# Side-chain swaps in a minibinder against a Copia-like domain protein

The target was the retrotransposon Copia-like N-terminal domain-containing protein from Puccinia striiformis f. sp. tritici PST-78.

Target sequence: MSTVELKSRILLTSTNYIAWLFAMEAKLLDIEAYGIVTGKTPIPSDTAVEKKNSWQKLNLQAYIKIVKNLSIDVINYVSSALTEPQSGVALWTLLREKYAGSNLAAQSVALNSLVHIKMSTLSAFLSDMRLANQRVILAGIQLPDQAKTLLMLDKLPSSFHSFCDIVTMGFATKTFDQILQRLES

Starting binder: MKRIVSEEQVVSFVRKGLGVKRKSKKLEPGQEFLIVALMRIVNGASEKKLDRYLKLMEEVKKNQ

Folding the sequences together gives this model.
Amino acid sequence: MSTVELKSRILLTSTNYIAWLFAMEAKLLDIEAYGIVTGKTPIPSDTAVEKKNSWQKLNLQAYIKIVKNLSIDVINYVSSALTEPQSGVALWTLLREKYAGSNLAAQSVALNSLVHIKMSTLSAFLSDMRLANQRVILAGIQLPDQAKTLLMLDKLPSSFHSFCDIVTMGFATKTFDQILQRLES
Amino acid sequence: MKRIVSEEQVVSFVRKGLGVKRKSKKLEPGQEFLIVALMRIVNGASEKKLDRYLKLMEEVKKNQ
């Protein structure tokens, strides 16, 4: 048994969707199937027979790769809920709907996290803000980048006043991720 | 005297940040929660912070 091989395998459970998603995204990119499961590479038309066949093979490969990284409880759920058998895009969509927390309770948790994070160290703060933002996005809540930036700036201690003034100069045109990246540097 | 930011100002800030050119729908529950949170932050802020937030809101308004 190799500990290196075990480090790369996270099985999806009811409590670790975000960590699982990060690891699974890398695996799907490795086989060039991430665009398929996310819908960025839609199924080709029936007139493009070879491209459609290649797409269908990758979609099946994505399905297999995802299933191998599910816990037994999640596999049991998928067995009862998946309507398109052996489809990677259908499986990906089903898991996102089940575990990303698009219901009101999960949305409330994600929003409360984003609003109420307190700064301790800069490193922990950046990690906490990025995780909270990911949860908001996965919950399907559309928030403007400028509002997220305002929420973040409010949490910074007074020693960061120069950074806050600099951000104000480009606020309306920068994404939240760009502002966090500037704070990191 | 303490300045008070209206709910309309905060709603406008959020809607303009979402891109108001498309036909607007009712705000989603999560966006309404954001409005409440922003109202509490802005109207609870010190005068220095309030000046910053008002400037940020005006910048979004000017760029829309």

Every structure and binding outcome here came from computer prediction, with nothing measured.

## Val14Phe/Arg52Lys

This variant ranked far worse than the starting design, which remained the baseline. Binder Val14, in helix 1, had rested on target Pro144, and binder Arg52, in helix 3, on target Cys164. The variant had no reliable docking arrangement, so either the bulky ring or the shorter basic side chain could have been responsible.

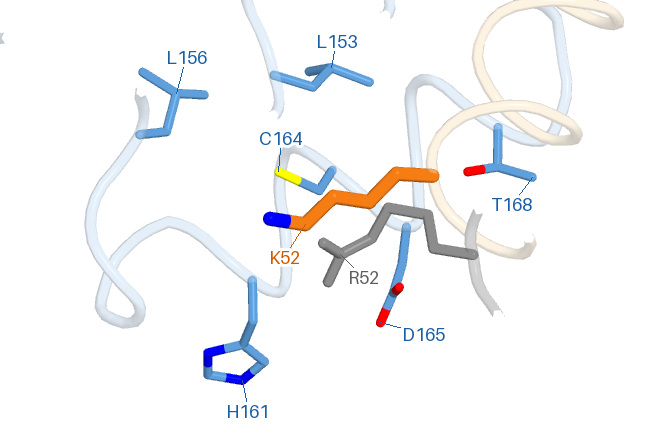
Arg52Lys overlaid on the earlier pose near target His161, Cys164 and Asp165, with the old side chain gray, the new one orange and target residues blue. In every panel, a dashed line is a polar contact in that particular model; the text counts only contacts that most of the models share.

## Gly30Ile/Ile41Val

With these helix 2 swaps, the modelled interface improved, and the variant became the baseline. Gly30 had only grazed the target, whereas isoleucine lay against target Leu104, Gln107, Leu111 and Ile141. Valine kept Ile41's contact with target Asp154. Filling a mostly greasy patch is a plausible explanation, although neither swap was tested alone.

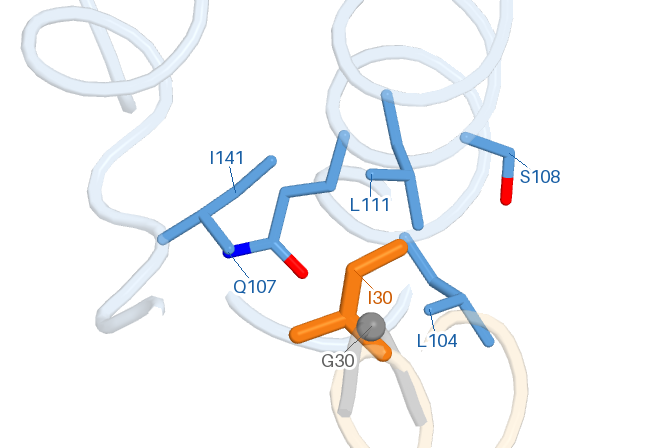
Gly30Ile among target Leu104, Gln107, Leu111 and Ile141.

## Val42Trp/Glu59Val

The predicted effect was strongly negative, and the pair was dropped. Binder Val42 had sat against target Leu150, while Glu59, in helix 3, only brushed target Thr168 and Ala172. Tryptophan may have been too large, but without a dependable model of the complex, the loss of charge was also a suspect.

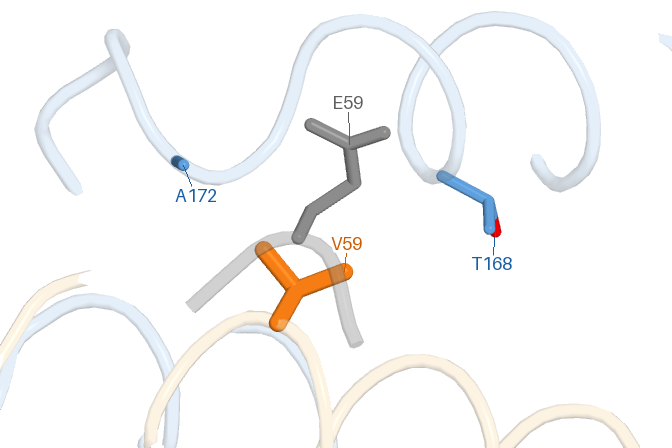
Glu59Val beside target Thr168 and Ala172.

## Pro29Met/Lys49Tyr

The baseline stayed, as this variant ranked far worse and its placement became uncertain. Binder Pro29 had touched target Leu104. Lys49, in helix 3, had formed a salt bridge with target Asp154 and hydrogen-bonded to its backbone. Tyrosine cannot supply that positive charge, though replacing the rigid proline might also have mattered.

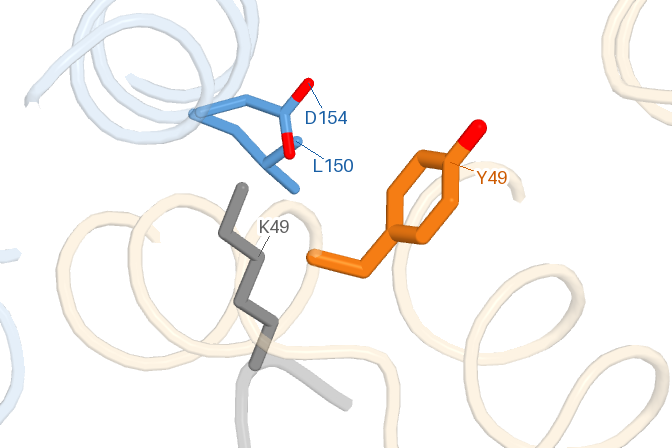
Lys49Tyr overlaid on the earlier pose, with target Leu150 and Asp154.

## Leu56Tyr

On its own, this helix 3 swap made the modelled interaction much weaker and was not kept. Leucine had leaned on target Thr168. The larger, more polar tyrosine left the binder without a convincing position on the target, and the contacts did not reveal why.

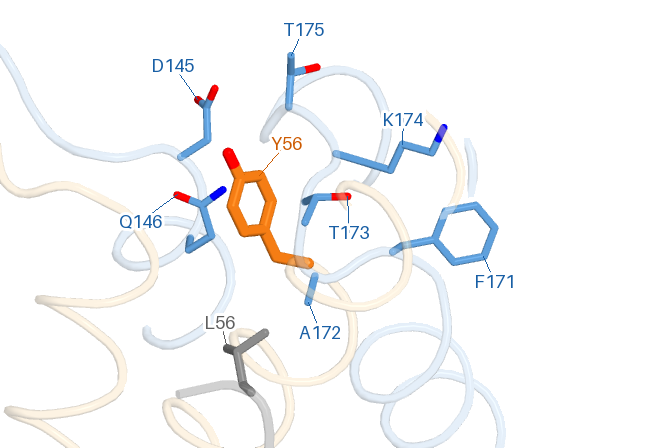
Leu56Tyr overlaid on the earlier pose, near target Gln146, Phe171 and Ala172.

## Asn63Tyr

The ranking hardly moved, so the baseline was unchanged. In the binder's tail, Asn63 had just reached target Thr173, and tyrosine settled more fully against it. Extra contact at this edge apparently added little.

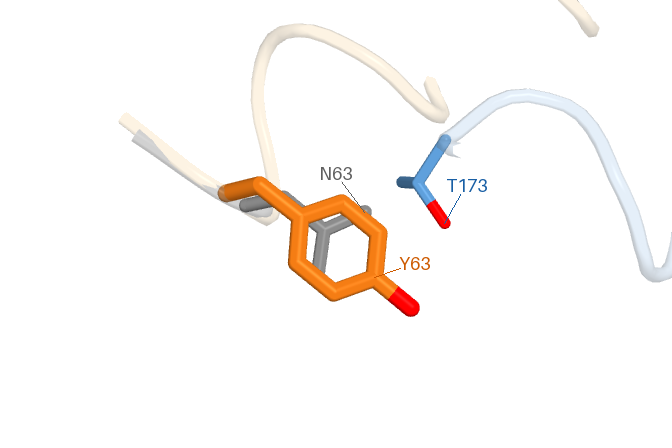
Asn63Tyr next to target Thr173.

## Phe33Arg

The modelled interface deteriorated sharply, and the swap was discarded. Phe33, in helix 2, had covered target Leu104 and Ser108, while the arginine variant could not be placed with confidence. A long, charged side chain may be a poor match for this uncharged surface.

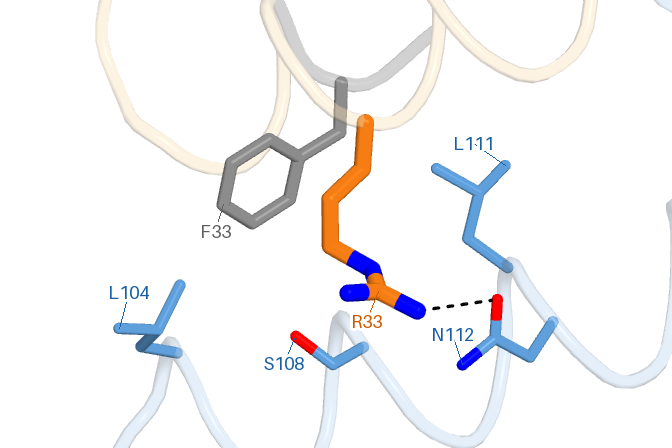
Phe33Arg near target Leu104, Ser108, Leu111 and Asn112.

## Leu34Ala

Trimming this helix 2 residue had a positive predicted effect and gave a new baseline. Leucine had touched target Leu111, Leu143, Pro144 and Ala147, of which alanine kept only Leu111. Elsewhere, binder Arg52 gained contact with target His161, and binder Phe33 eased away from target Ser108. The smaller side chain perhaps let the helices settle more comfortably, since touching more residues need not mean fitting better.

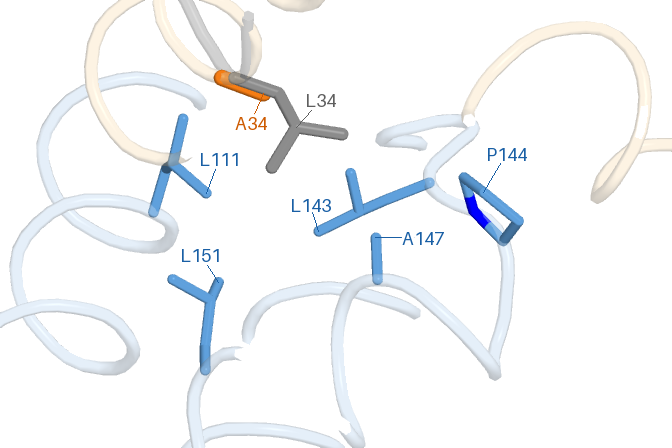
Leu34Ala with target Leu111, Leu143, Pro144 and Ala147.

## Asn63Lys

This variant ranked far worse and was set aside. Binder Asn63 had been resting on target Thr173, and with lysine no trustworthy arrangement emerged. Tyrosine had been tolerated here on an earlier baseline, so charge was a likelier culprit than size, but so peripheral a contact did not explain the scale of the loss.

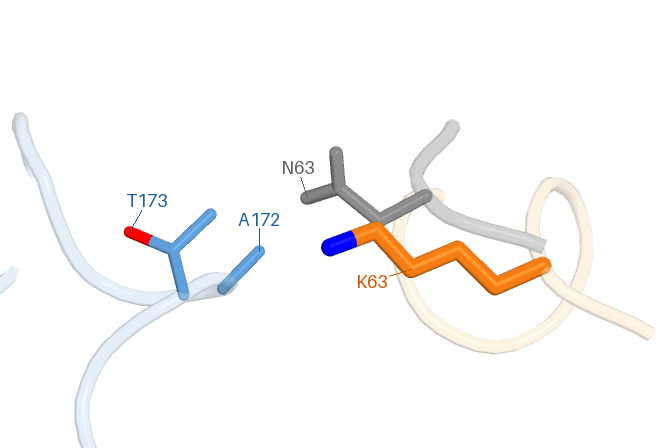
Asn63Lys beside target Ala172 and Thr173.

## Ile30Gly/Phe33Lys

The modelled interaction became much weaker, with no well-defined docking, and the baseline held. Glycine removed the side chain that had filled the patch around target Leu104, Leu111 and Ile141. Lysine again put a positive charge at binder position 33, where phenylalanine now only skimmed target Ser108 and Leu111. Either could have done the damage.

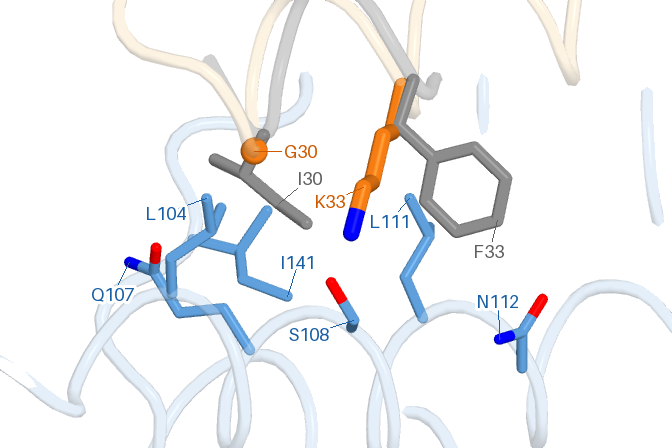
Ile30Gly/Phe33Lys overlaid on the earlier pose, near target Leu104, Ser108, Leu111 and Ile141.

## Phe33Gln/Leu56Tyr

Together these swaps ranked better, and both were carried forward. Gln33 replaced a glancing contact with a hydrogen bond to target Ser108, which binder Ile30 now touched too. Leu56 had been lying against target Leu150 and Ala172. Tyr56 spread across target Leu150, Leu153, Thr168 and Phe171 and hydrogen-bonded to the backbone of Cys164, while binder Arg52 lost its contact with target His161.

Tyrosine's ring and hydroxyl seemed well suited to this mixed surface, yet the same swap had ranked far worse earlier. Its value therefore appeared to depend on Ala34, Gln33 or both, and the gain could not be assigned to one swap.

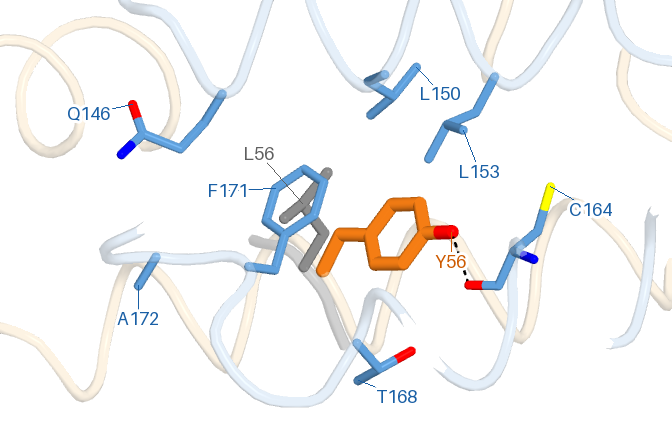
Leu56Tyr among target Leu150, Leu153, Cys164, Thr168 and Phe171.

## Val20Ile/Leu50Gln

The predicted effect was neutral, and neither swap was adopted. Binder positions 20, in a loop, and 50, in helix 3, made no consistent contact with the target before or after. Binder Val41 picked up target Leu151, without apparent benefit.

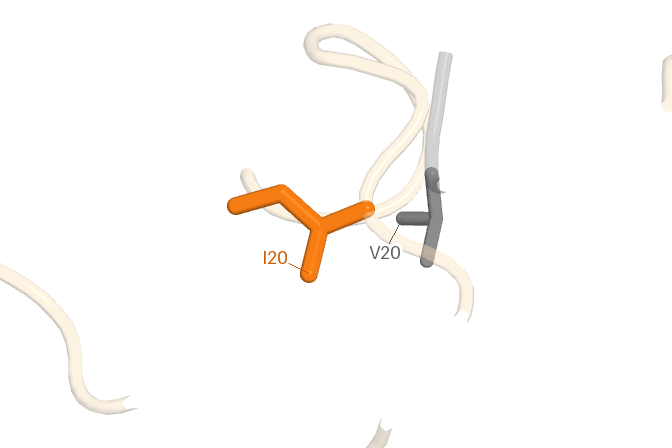
Val20Ile, with no target residue close enough to be drawn.

## Ser6Thr/Val42Leu

This variant ranked level with the baseline, which was retained. Binder position 6, in a loop, stayed clear of the target. Leucine at position 42, although larger than valine, touched target Leu150 more lightly, so the added bulk seemed to buy nothing.

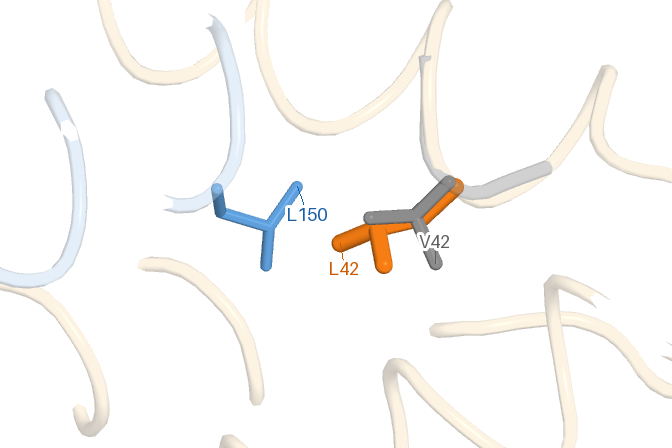
Val42Leu beside target Leu150.

## Gly17His/Lys55Asn

The modelled interface deteriorated badly, and the pair was rejected. Gly17, in helix 1, had lain just within reach of target Pro144 and Gln146, but histidine made no lasting contact. Binder Asn55 hydrogen-bonded to the backbone of target Thr168, which lysine had only grazed, and binder Ile30 lost touch with target Ser108. These small shifts did not account for so large a drop.

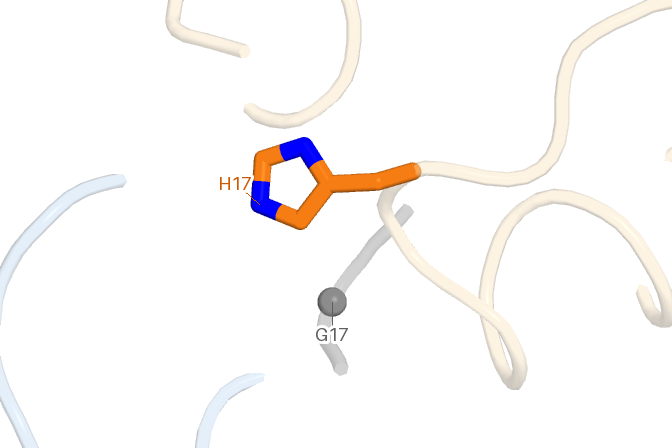
Gly17His with the old binder overlaid on the new pose and no target residue near enough to show.

## Ala37Thr/Leu38Ala

The predicted effect was heavily negative, leaving the baseline in place. In helix 2, Ala37 had met target Val115, and Leu38 had nestled against target Ala147 and Leu151. No credible complex was predicted. Branched, polar threonine may have crowded one spot, or alanine may have left a hydrophobic gap at the other.

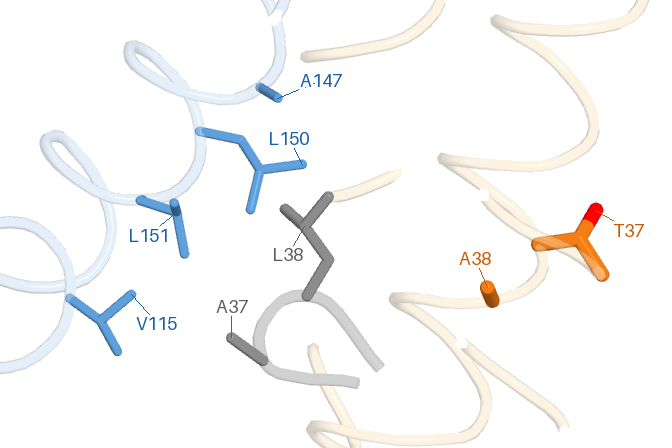
Ala37Thr/Leu38Ala overlaid on the earlier pose, with target Val115, Ala147, Leu150 and Leu151.

## Leu18Gln/Ile30Arg

This variant ranked far worse, had no clear binding position and was not kept. Leu18, in helix 1, had covered target Leu143 and Pro144, and binder Ile30 had spanned the patch from target Leu104 to Ile141. Both swaps put polar groups against largely nonpolar surfaces, probably a poor trade, though their effects could not be separated.

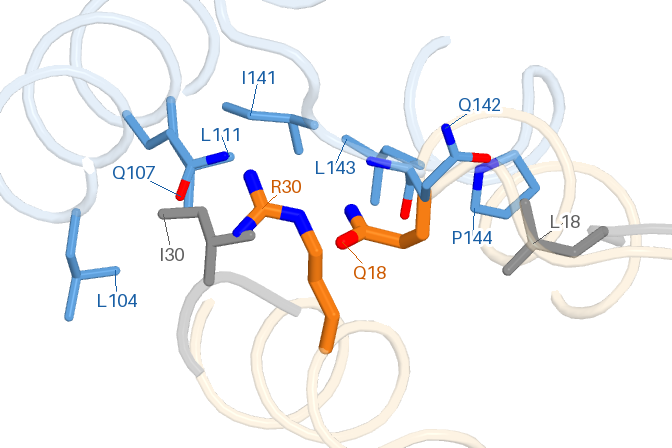
Leu18Gln/Ile30Arg overlaid on the earlier pose, near target Leu104, Leu111, Ile141, Leu143 and Pro144.

## The final design

The best design carried Gly30Ile/Phe33Gln/Leu34Ala/Ile41Val/Leu56Tyr. It ranked far better than the start, and its interface was predicted with confidence.

Final binder: MKRIVSEEQVVSFVRKGLGVKRKSKKLEPIQEQAIVALMRVVNGASEKKLDRYLKYMEEVKKNQ

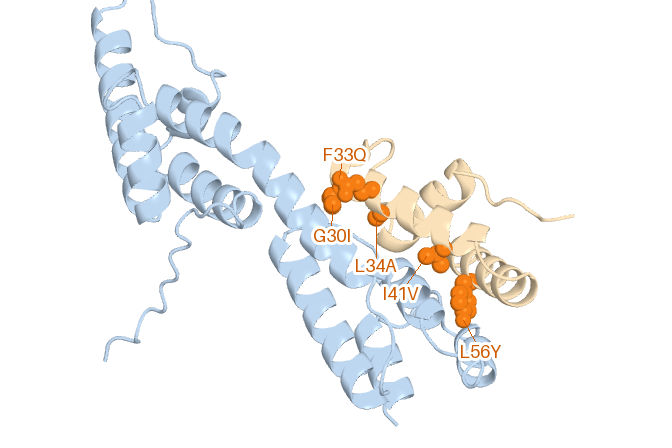
The whole complex, with the target pale blue, the binder pale orange and the side chains that differ from the start as orange spheres.

## What this target wants from a binder

The predictions favored a hydrophobic core of carefully sized side chains. Binder Ile30 filled the patch formed by target Leu104, Leu111 and Ile141, while binder Phe13, Val14, Leu18, Leu38 and Val42 covered the target stretch from Leu143 to Leu151. Small residues suited binder positions 34 and 37, facing target Leu111 and Val115. Of these preferences, only alanine at 34 was tested in isolation.

Around that core, the preferred model paired polar groups with specific partners. Binder Gln31 hydrogen-bonded to the backbone of target Gln142, and binder Gln33 to target Ser108. Binder Lys49 and Tyr53 engaged target Asp154, and binder Arg52 formed a salt bridge with target Asp165. Tyrosine at binder position 56 offered both packing and a backbone hydrogen bond, but was favored only alongside Gln33 and Ala34.

The predictions argued against arginine at binder position 33 and lysine at 63. More tentatively, because the swaps came in pairs, they disfavored stripping or charging Ile30, shrinking Leu38, giving up the charge of Lys49, and placing large rings at positions 14, 17 or 42.